# Editing a minibinder against a Cohnella AraC-type protein

Our target is an AraC-type DNA-binding protein from Cohnella.

Target sequence: MTIRYFNILMNHLEKMQFEVAAASFEEHAGVEEGRLEVYDCNRALLVTGGSGLLHMDDRSFSMGAGTFSFLLAGNAHWIEPSPGETLSYWWCHFRASYADRALYQAIGMPEHVRIPDPSEAIAMFARIRGSLLSQQPSARLRIKTSFMELIGIYIDYFIADSARQASLSPEFEKLETVLSYVDEHLADTITVEHLAGLIYLHPNYFIVFFKGLMGCSPIQYVNQRRLEVARTLLADPSCNVSDAAARIGMKIYYFSRMFKAYTGLTPSRYKKLVLGLGAGGAKEDEGGAESQKKGGPEA

Starting binder: SAEEAEERNIESLQRLFETPGDPEALEEFVSSLREFAAAVEADPGPNRAEYQLSVRIAYLALFLYLLFSS

Co-folded model of the target and the binder:
């Protein structure tokens, strides 16, 4: 009877009023201690890379690439990067409605969803930030539409994750087999044909199966997980951009484009920030060489 | 029963959204949601997973209400 809940919820969401106050992208090195902060407004957070913990009052939960959360105003929280890692995330502040914080905590509110391919959400955060700085007449409209898109993305993934958690069917066991394999083989060649074979499906059926449960294609999922590994590699001073791309099996041009879509920064700028070099501090490691194309797809 | 608790929870959600800011409507919805969640946890039937999903959607609706109500 989930359709009845949906109809009621969607009718309400069409009437929502809100004001977006600020948006930006941040990176925190894994050796720095965080501090407890209280915000006067609600926050939306999208982790684009690294791993760590979100501490909220007396609770903590794991964060990783694609973790997308809404935080209620007045809740104390801080973000702790994993040791030796850089945690990167987009955030957005929007005007608080009054909320009963004790009621929120007592009912165990939803905390976060996982977005395997956060590229659309990242684009919406970036558009919100750009529109907040814009003098175009449509800027406030573009902020509102982009934020509503973030809400829609959150709801879709919350529902998909909730359906997966509520079901212990053989289909969800098969999904977990595929996800475990991907996590264990990120540096290797991964094909849709091989993933489908793990759970005895034809590749065409597997793509539909995976999209239906995860909300993105298998290859999009693999690429997201690889970009997370690349972020960790770029935090290593001895691993340049070309080295990171090679170790995760991506061509440098494709890696640069995907990494910027995933984190909001080029690999070179990201590496500068996480190593504490700052703007104007050190030269990028570009090498000056043109990108090289590896062999074509294997048959 | 989980079915009866679900129906009461749906009705209370409708009243909550029809009367924004009413503390009695909010308390009614939260109370019915706790009853629904408890009934689902005790349900031995084959529809338990579908009810669990409904409970999570109801919590999502409450969460979004609290984020945007004033």
């Amino acid at each position: 009877m989930t359709i009845r809940y949906f109809n009621i919820l969607m009718n309400h969401l069409e009437k929502m009023q809100f004001e977006v106050a600020a948006a930006s992208f941040e990176e925190h090195a894994g050796v720095e201690e965080g501090r407890l902060e209280v915000y006067d407004c609600n926050r939306a957070l999208l982790v684009t890379g690294g791993s760590g913990l979100l501490h909220m009052d007396d609770r903590s939960f794991s964060m990783g690439a694609g973790t997308f959360s809404f935080l209620l105003a007045g809740n104390a929280h801080w973000i702790e990067p994993s040791p030796g890692e850089t945690l990167s995330y987009w955030w957005c502040h929007f005007r608080a409605s009054y909320a009963d914080r004790a009621l929120y905590q007592a009912i165990g509110m939803p905390e976060h969803v996982r977005i395997p391919d956060p590229s659309e959400a990242i684009a919406m955060f970036a558009r919100i930030r750009g529109s907040l700085l814009s003098q175009q007449p449509s800027a406030r409209l573009r902020i509102k539409t982009s934020f509503m898109e973030l809400i829609g993305i959150y709801i879709d993934y919350f529902i998909a994750d909730s359906a997966r958690q509520a079901s212990l069917s053989p289909e969800f066991e098969k999904l977990e087999t595929v996800l475990s394999y991907v996590d264990e083989h990120l540096a290797d060649t991964i094909t849709v044909e091989h993933l489908a074979g793990l759970i005895y499906l034809h590749p065409n059926y597997f793509i539909v199966f995976f999209k239906g449960l995860m909300g993105c294609s298998p290859i999009q999922y693999v690429n997201q997980r690889r970009l997370e590994v690349a972020r960790t590699l770029l935090a290593d001073p001895s691993c340049n951009v070309s080295d990171a791309a090679a170790r995760i099996g991506m061509k440098i041009y494709y890696f640069s484009r995907m990494f910027k879509a995933y984190t909001g920064l080029t690999p070179s700028r990201y590496k500068k920030l996480v190593l504490g070099l700052g703007a104007g501090g050190a030269k990028e490691d570009e090498g000056g060489a043109e990108s090289q194309k590896k062999g074509g797809p294997e048959a | 029963s989980a079915e009866e608790a679900e129906e009461r929870n749906i009705e209370s959600l409708q009243r909550l959204f029809e009367t924004p800011g009413d503390p009695e409507a909010l308390e009614e919805f939260v109370s019915s949601l706790r009853e629904f969640a408890a009934a689902v946890e005790a349900d031995p039937g084959p529809n338990r997973a579908e009810y669990q999903l409904s409970v999570r959607i109801a919590y999502l609706a409450l969460f979004l209400y609290l984020l945007f109500s004033s």

Every structure and binding effect we discuss is a computer prediction, not a measurement.

## Glu7His, Leu53Lys and Phe63Asp

Our first variant, with the binder edits Glu7His, Leu53Lys and Phe63Asp, is computed to be strongly unfavorable. No reliable pose emerges, so we have only the old contacts. Glu7 forms a salt bridge with the target's Arg4, Leu53 rests against its Thr2, Ser162 and Ala163, and Phe63 against its Phe70, Tyr104, Met109 and Pro110. Burying charge there is plausibly costly. We keep the starting design.

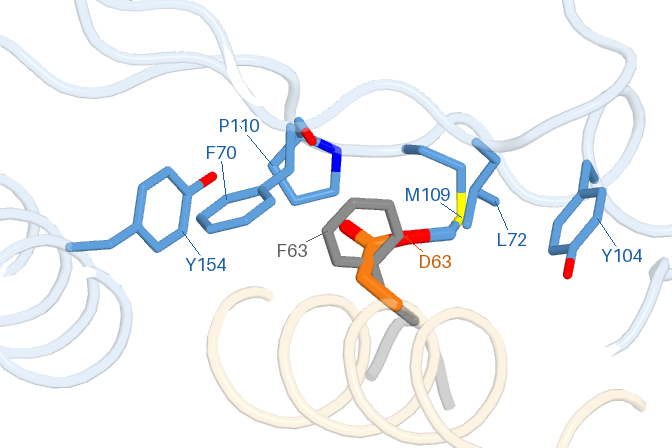
Phe63Asp near target Phe70, Tyr104, Met109 and Pro110, with the old side chain gray, the new one orange and target residues blue. Each close-up shows one of several predicted models, with close polar atoms joined by dashes; the text goes by what most predictions agree on, which may be fewer bonds.

## Arg56Ile, Leu62Ile and Tyr65His

Arg56Ile, Leu62Ile and Tyr65His, all in helix 3, are computed to be neutral together. Ile56 gives up a hydrogen bond to target Ser162 but stays on Phe158. Ile62 still meets the target's Ile107, and position 65 still only grazes its His12. The lost bond seems dispensable here, and we carry nothing forward.

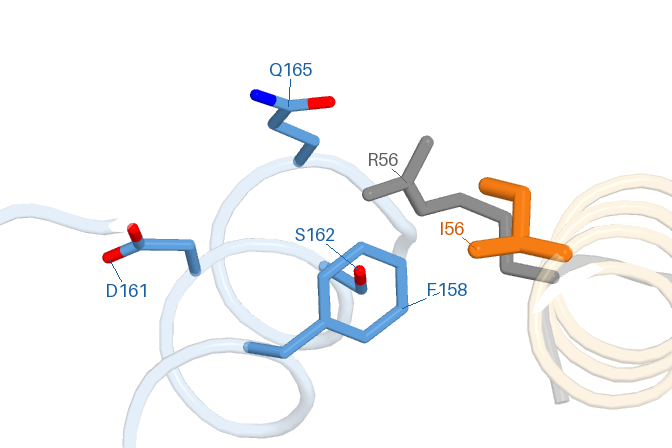
Arg56Ile beside target Phe158 and Ser162.

## Ile10Tyr

Alone, Ile10Tyr makes little computed difference. In helix 1, the larger ring keeps the target's Arg4 and Tyr5, reaches Ile8 and adds a backbone hydrogen bond with Tyr5. Binder Leu26 leaves target Leu103, perhaps offsetting those gains. The starting design stays.

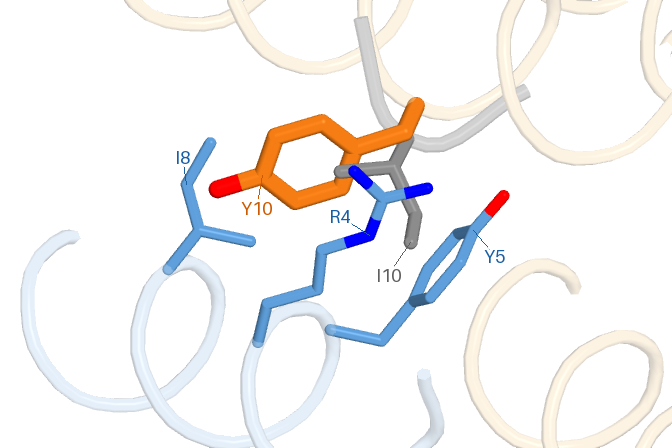
Ile10Tyr with target Arg4, Tyr5 and Ile8.

## Val30Thr, Ala49Arg and Phe63Tyr

Combining Val30Thr, Ala49Arg and Phe63Tyr is also computed to be neutral, and we set them aside. Thr30, in helix 2, stays on target Leu103, while Arg49 settles against target Ala166. Tyr63 preserves the ring's packing and hydrogen-bonds to the target backbone at Phe70, so these extra contacts bring no evident benefit.

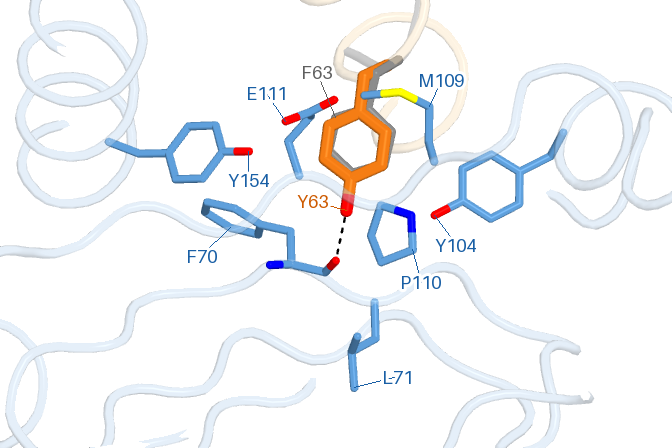
Phe63Tyr among target Phe70, Tyr104, Met109 and Pro110.

## Ile10Phe, Val30Met and Leu62Tyr

With Ile10Phe, Val30Met and Leu62Tyr, the computed effect is unfavorable, and we drop the variant. Phe10 and Met30 retain their predecessors' partners. Tyr62, however, leaves target Ile107 and only brushes Leu103, while binder Phe63 loses target Met109. A ring may fit poorly at 62, though the edit isn't isolated.

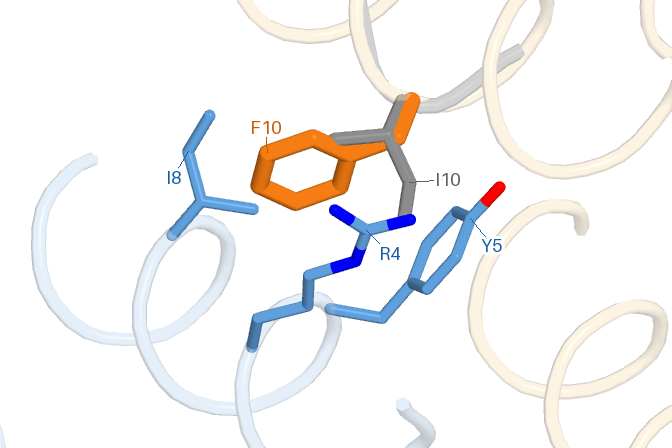
Ile10Phe near target Arg4, Tyr5 and Ile8, with the old binder laid onto the new pose.

## Ile10Pro, Phe17Ala and Phe63Val

Ile10Pro, Phe17Ala and Phe63Val are computed to be unfavorable as a set. Phe17 covers the target's Ile8, Leu9 and His12, whereas alanine scarcely reaches Ile8. Val63 retains only target Met109. Pro10 keeps its partners but may strain helix 1. Lost nonpolar packing is a likely cost, and we stay with the start.

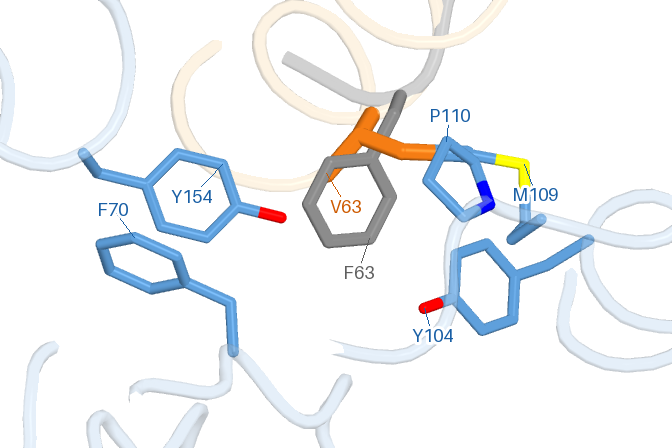
Phe63Val near target Phe70, Tyr104, Met109 and Pro110.

## Leu66Val

The single edit Leu66Val is computed to be neutral. Late in helix 3, leucine only skims the target's Leu72, Ser97 and Tyr98, while the compact valine nestles against Leu72 and Ala99. That apparently isn't enough to matter, so we don't adopt it here.

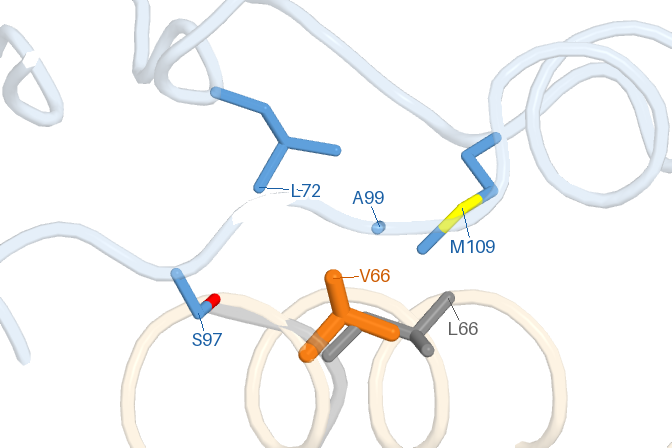
Leu66Val beside target Leu72, Ser97 and Ala99.

## Ala58Glu

Ala58Glu is computed to be unfavorable. Alanine in helix 3 lies against target Tyr5. Glutamate adds a hydrogen bond to that ring, but binder Asn9 and Ile57 stop packing against it. The larger, charged side chain probably disturbs a snug fit, so we keep alanine.

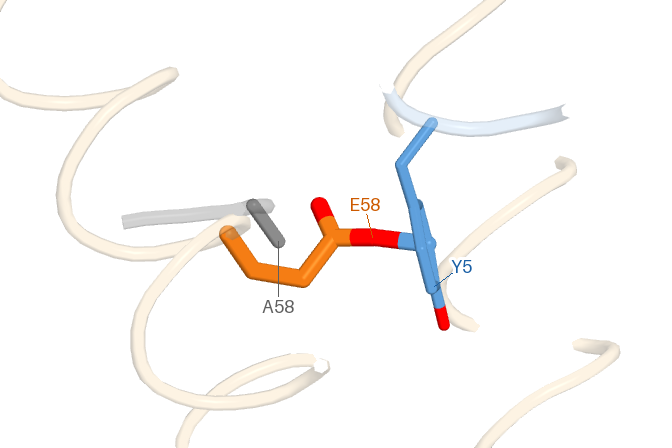
Ala58Glu against target Tyr5.

## Val30Met, Leu66Val and Ser69Asp

Together, Val30Met, Leu66Val and Ser69Asp are computed to be favorable, giving a new best design so far. Met30 extends from target Leu103 to Ile107, and Val66 meets both, along with Leu72. In the binder's tail, where serine hardly engages, Asp69 hydrogen-bonds to target His12. Fuller cover of the nonpolar patch may help, but valine alone is neutral, and we can't credit any single edit.

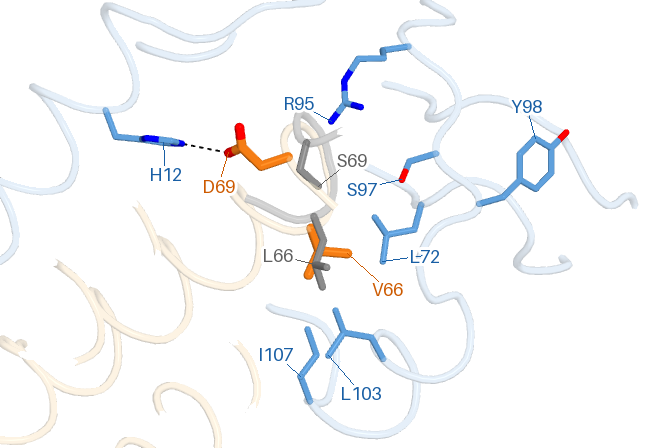
Leu66Val and Ser69Asp with target His12, Leu72, Leu103 and Ile107.

## Ile10Tyr, Gln14Glu and Phe63Met

Adding Ile10Tyr, Gln14Glu and Phe63Met is computed to be favorable, and all three join the best design so far. Tyr10 again reaches target Ile8, and Glu14 moves closer to it. Met63 trades the target's Phe70 and Pro110 for Glu111, Tyr154 and Phe158, keeping Met109. A long, flexible, nonpolar chain may suit this pocket, although its contribution isn't isolated.

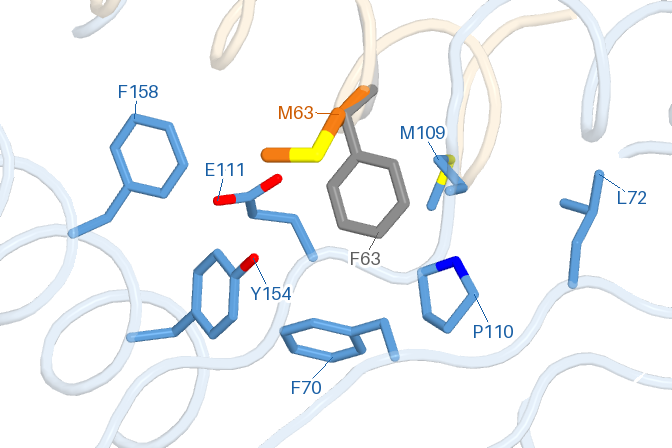
Phe63Met among target Phe70, Met109, Glu111, Tyr154 and Phe158.

## Leu67Ala

For Leu67Ala, the computed effect is unfavorable. At the end of helix 3, leucine packs against the target's Asn42, Phe70 and Met109. Alanine preserves only the backbone hydrogen bond to Asn42, and binder Tyr59 loses contacts too. The side chain's nonpolar bulk seems important, so leucine stays.

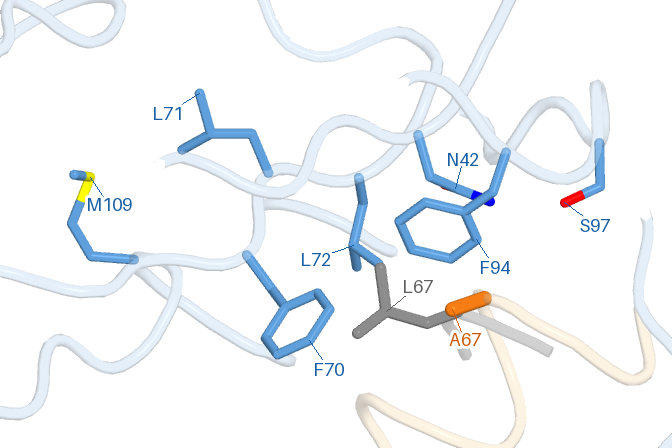
Leu67Ala near target Asn42, Phe70 and Met109.

## Asn47Thr, Tyr51Val and Arg56Leu

Asn47Thr, Tyr51Val and Arg56Leu are computed to be strongly unfavorable, and we discard them. Loop residue Thr47 makes only glancing contact, and Val51 loses target Met1. Leu56 forfeits a salt bridge to target Glu111 and the hydrogen bond to Ser162. Isoleucine at 56 is tolerated in an earlier design lacking that bridge, so we can't simply blame losing arginine.

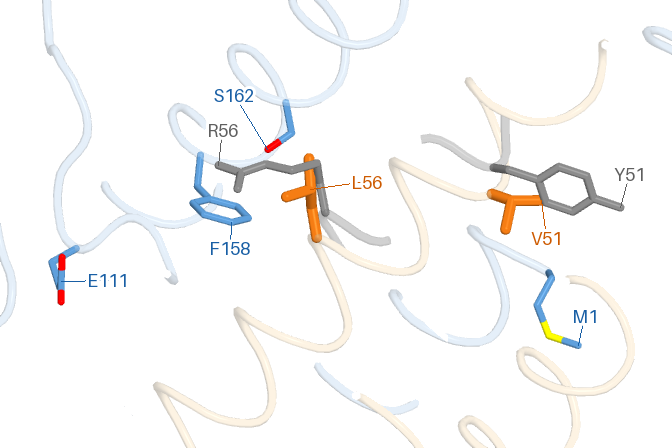
Arg56Leu and Tyr51Val with target Met1, Glu111, Phe158 and Ser162.

## Glu6Asp, Tyr10Gln and Ser54Lys

Next come Glu6Asp, Tyr10Gln and Ser54Lys, computed to be highly unfavorable. The shorter Asp6 loses the target's Met1 and the salt bridge to Arg4, Gln10 loses its Ile8, and Lys54 no longer hydrogen-bonds to its Thr2. New polar contacts to Arg4 apparently don't compensate. The best design so far is unchanged.

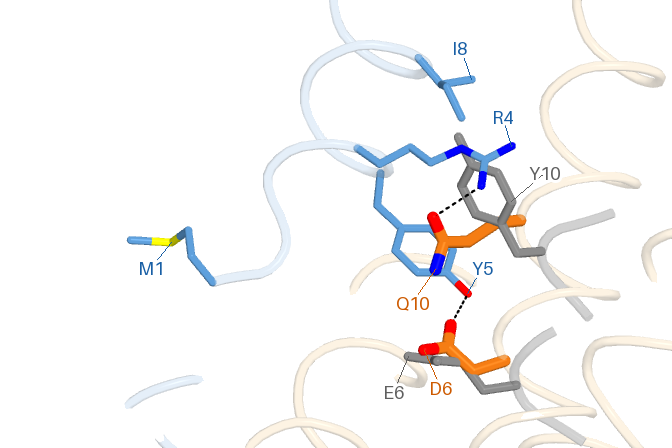
Tyr10Gln and Glu6Asp beside target Met1, Arg4, Tyr5 and Ile8.

## Ser54Tyr

On its own, Ser54Tyr is computed to be unfavorable. Serine in helix 3 hydrogen-bonds to target Thr2 and touches Tyr5. Tyrosine keeps a bond to Thr2 but swaps Tyr5 for Met1, while binder Tyr10 loses target Ile8. As with lysine, we may be crowding this site. Serine remains.

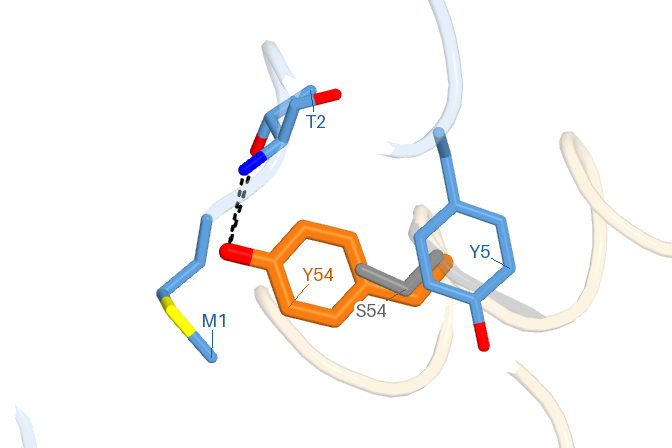
Ser54Tyr with target Met1, Thr2 and Tyr5.

## Asn9Met, Arg48Asn and Leu53Tyr

The variant with Asn9Met, Arg48Asn and Leu53Tyr is computed to be strongly unfavorable, and we leave it behind. Met9 lacks asparagine's hydrogen bond to target Tyr5, and binder Glu6 loses its bridge to target Arg4. Position 48 makes no lasting contact either way, and Tyr53 keeps leucine's partners. Helix 1 may be loosened, but the contacts don't fully explain so large a drop.

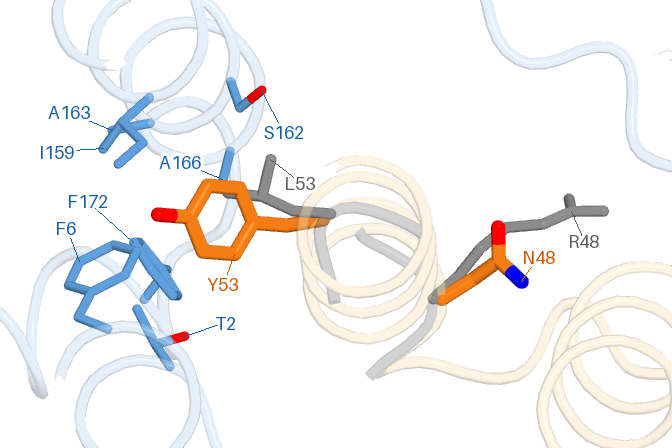
Leu53Tyr near target Thr2, Ser162 and Ala163, with the old binder laid onto the new pose.

## Glu14Arg, Leu62Phe and Leu67Met

Glu14Arg, Leu62Phe and Leu67Met bring a large unfavorable computed effect, so none is kept. Arg14 stays on target Ile8, and Phe62 on target Ile107. Met67 shifts its packing from the target's Asn42 and Met109 toward Leu72 and Phe94, while binder Met63 also loses Met109. Again a ring at 62 accompanies disturbed packing nearby, though any of these edits could be responsible.

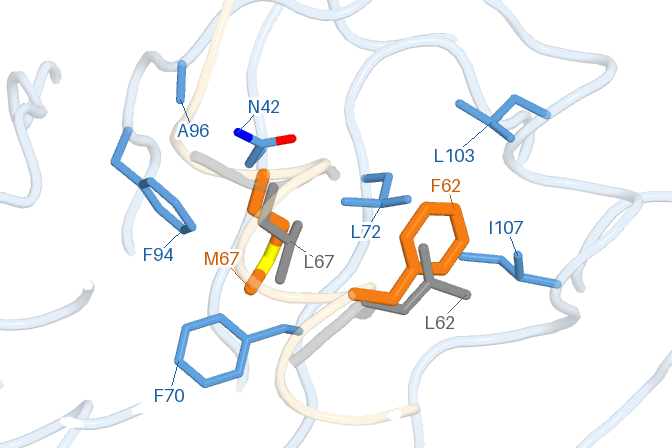
Leu67Met and Leu62Phe near target Asn42, Phe70, Leu72, Phe94 and Ile107.

## Phe68Trp

Phe68Trp is computed to be favorable, and we keep it. In the binder's tail, phenylalanine contacts the target's Met16, Phe18, Phe94, Phe147 and Ile151. Tryptophan leaves that pocket to lie on Met16 and Gln17. Meanwhile, binder Phe17 gains target Met16, and binder Tyr59 hydrogen-bonds to the target backbone at Gly108. The benefit may come from this wider resettling, since tryptophan's own contacts don't explain it.

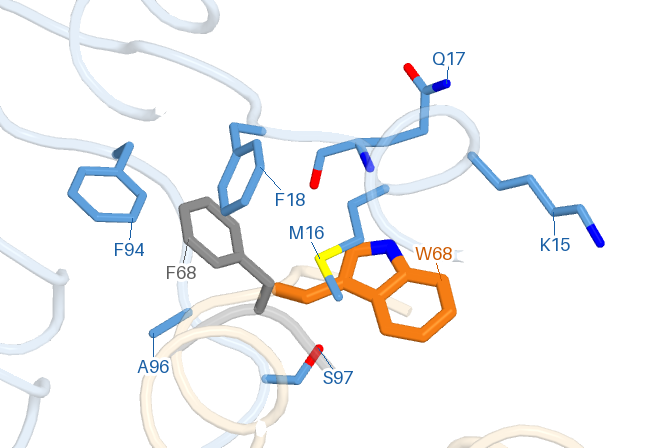
Phe68Trp near target Met16, Gln17, Phe18 and Phe94.

## What this target wants

Our best design carries Ile10Tyr, Gln14Glu, Val30Met, Phe63Met, Leu66Val, Phe68Trp and Ser69Asp. It is computed to be far more favorable than the start, with a confidently predicted interface.

Final binder: SAEEAEERNYESLERLFETPGDPEALEEFMSSLREFAAAVEADPGPNRAEYQLSVRIAYLALMLYVLWDS

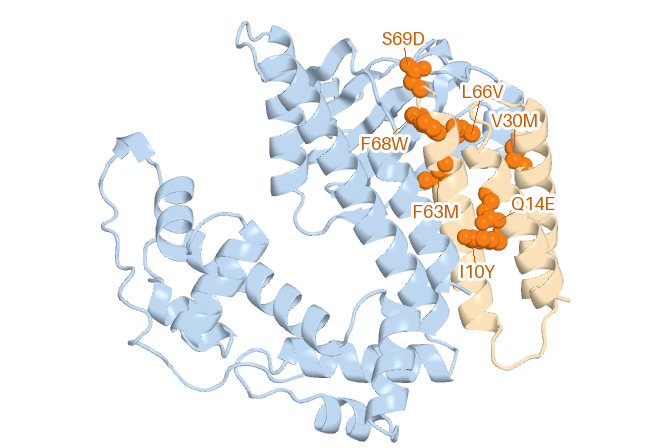
The final complex, with the target pale blue, the binder pale orange and the changed side chains as orange spheres.

The predictions favor a close fit around the target's first helix. Small binder residues, Ser54 and Ala58, sit against target Tyr5, and Asn9 hydrogen-bonds to it. Glu6 and Glu7 pair with target Arg4, while aromatic Tyr10 and Phe17 cover its Ile8.

Further along, they favor nonpolar, aliphatic side chains. Binder Met30, Leu62 and Val66 cover the target's Leu103 and Ile107 patch, Met63 and Leu67 meet its Met109, and Leu60 and Leu64 its Leu9 and Ile155. In the tail, they favor tryptophan at 68, with Asp69 finally bridging to target Arg95.

They disfavor tyrosine at 54, glutamate at 58 and alanine at 67. Less certainly, because those edits come in groups, they argue against rings at 62, replacing Leu53, and short or charged residues at 63. An extra hydrogen bond seems a poor trade whenever it disturbs the packing around it.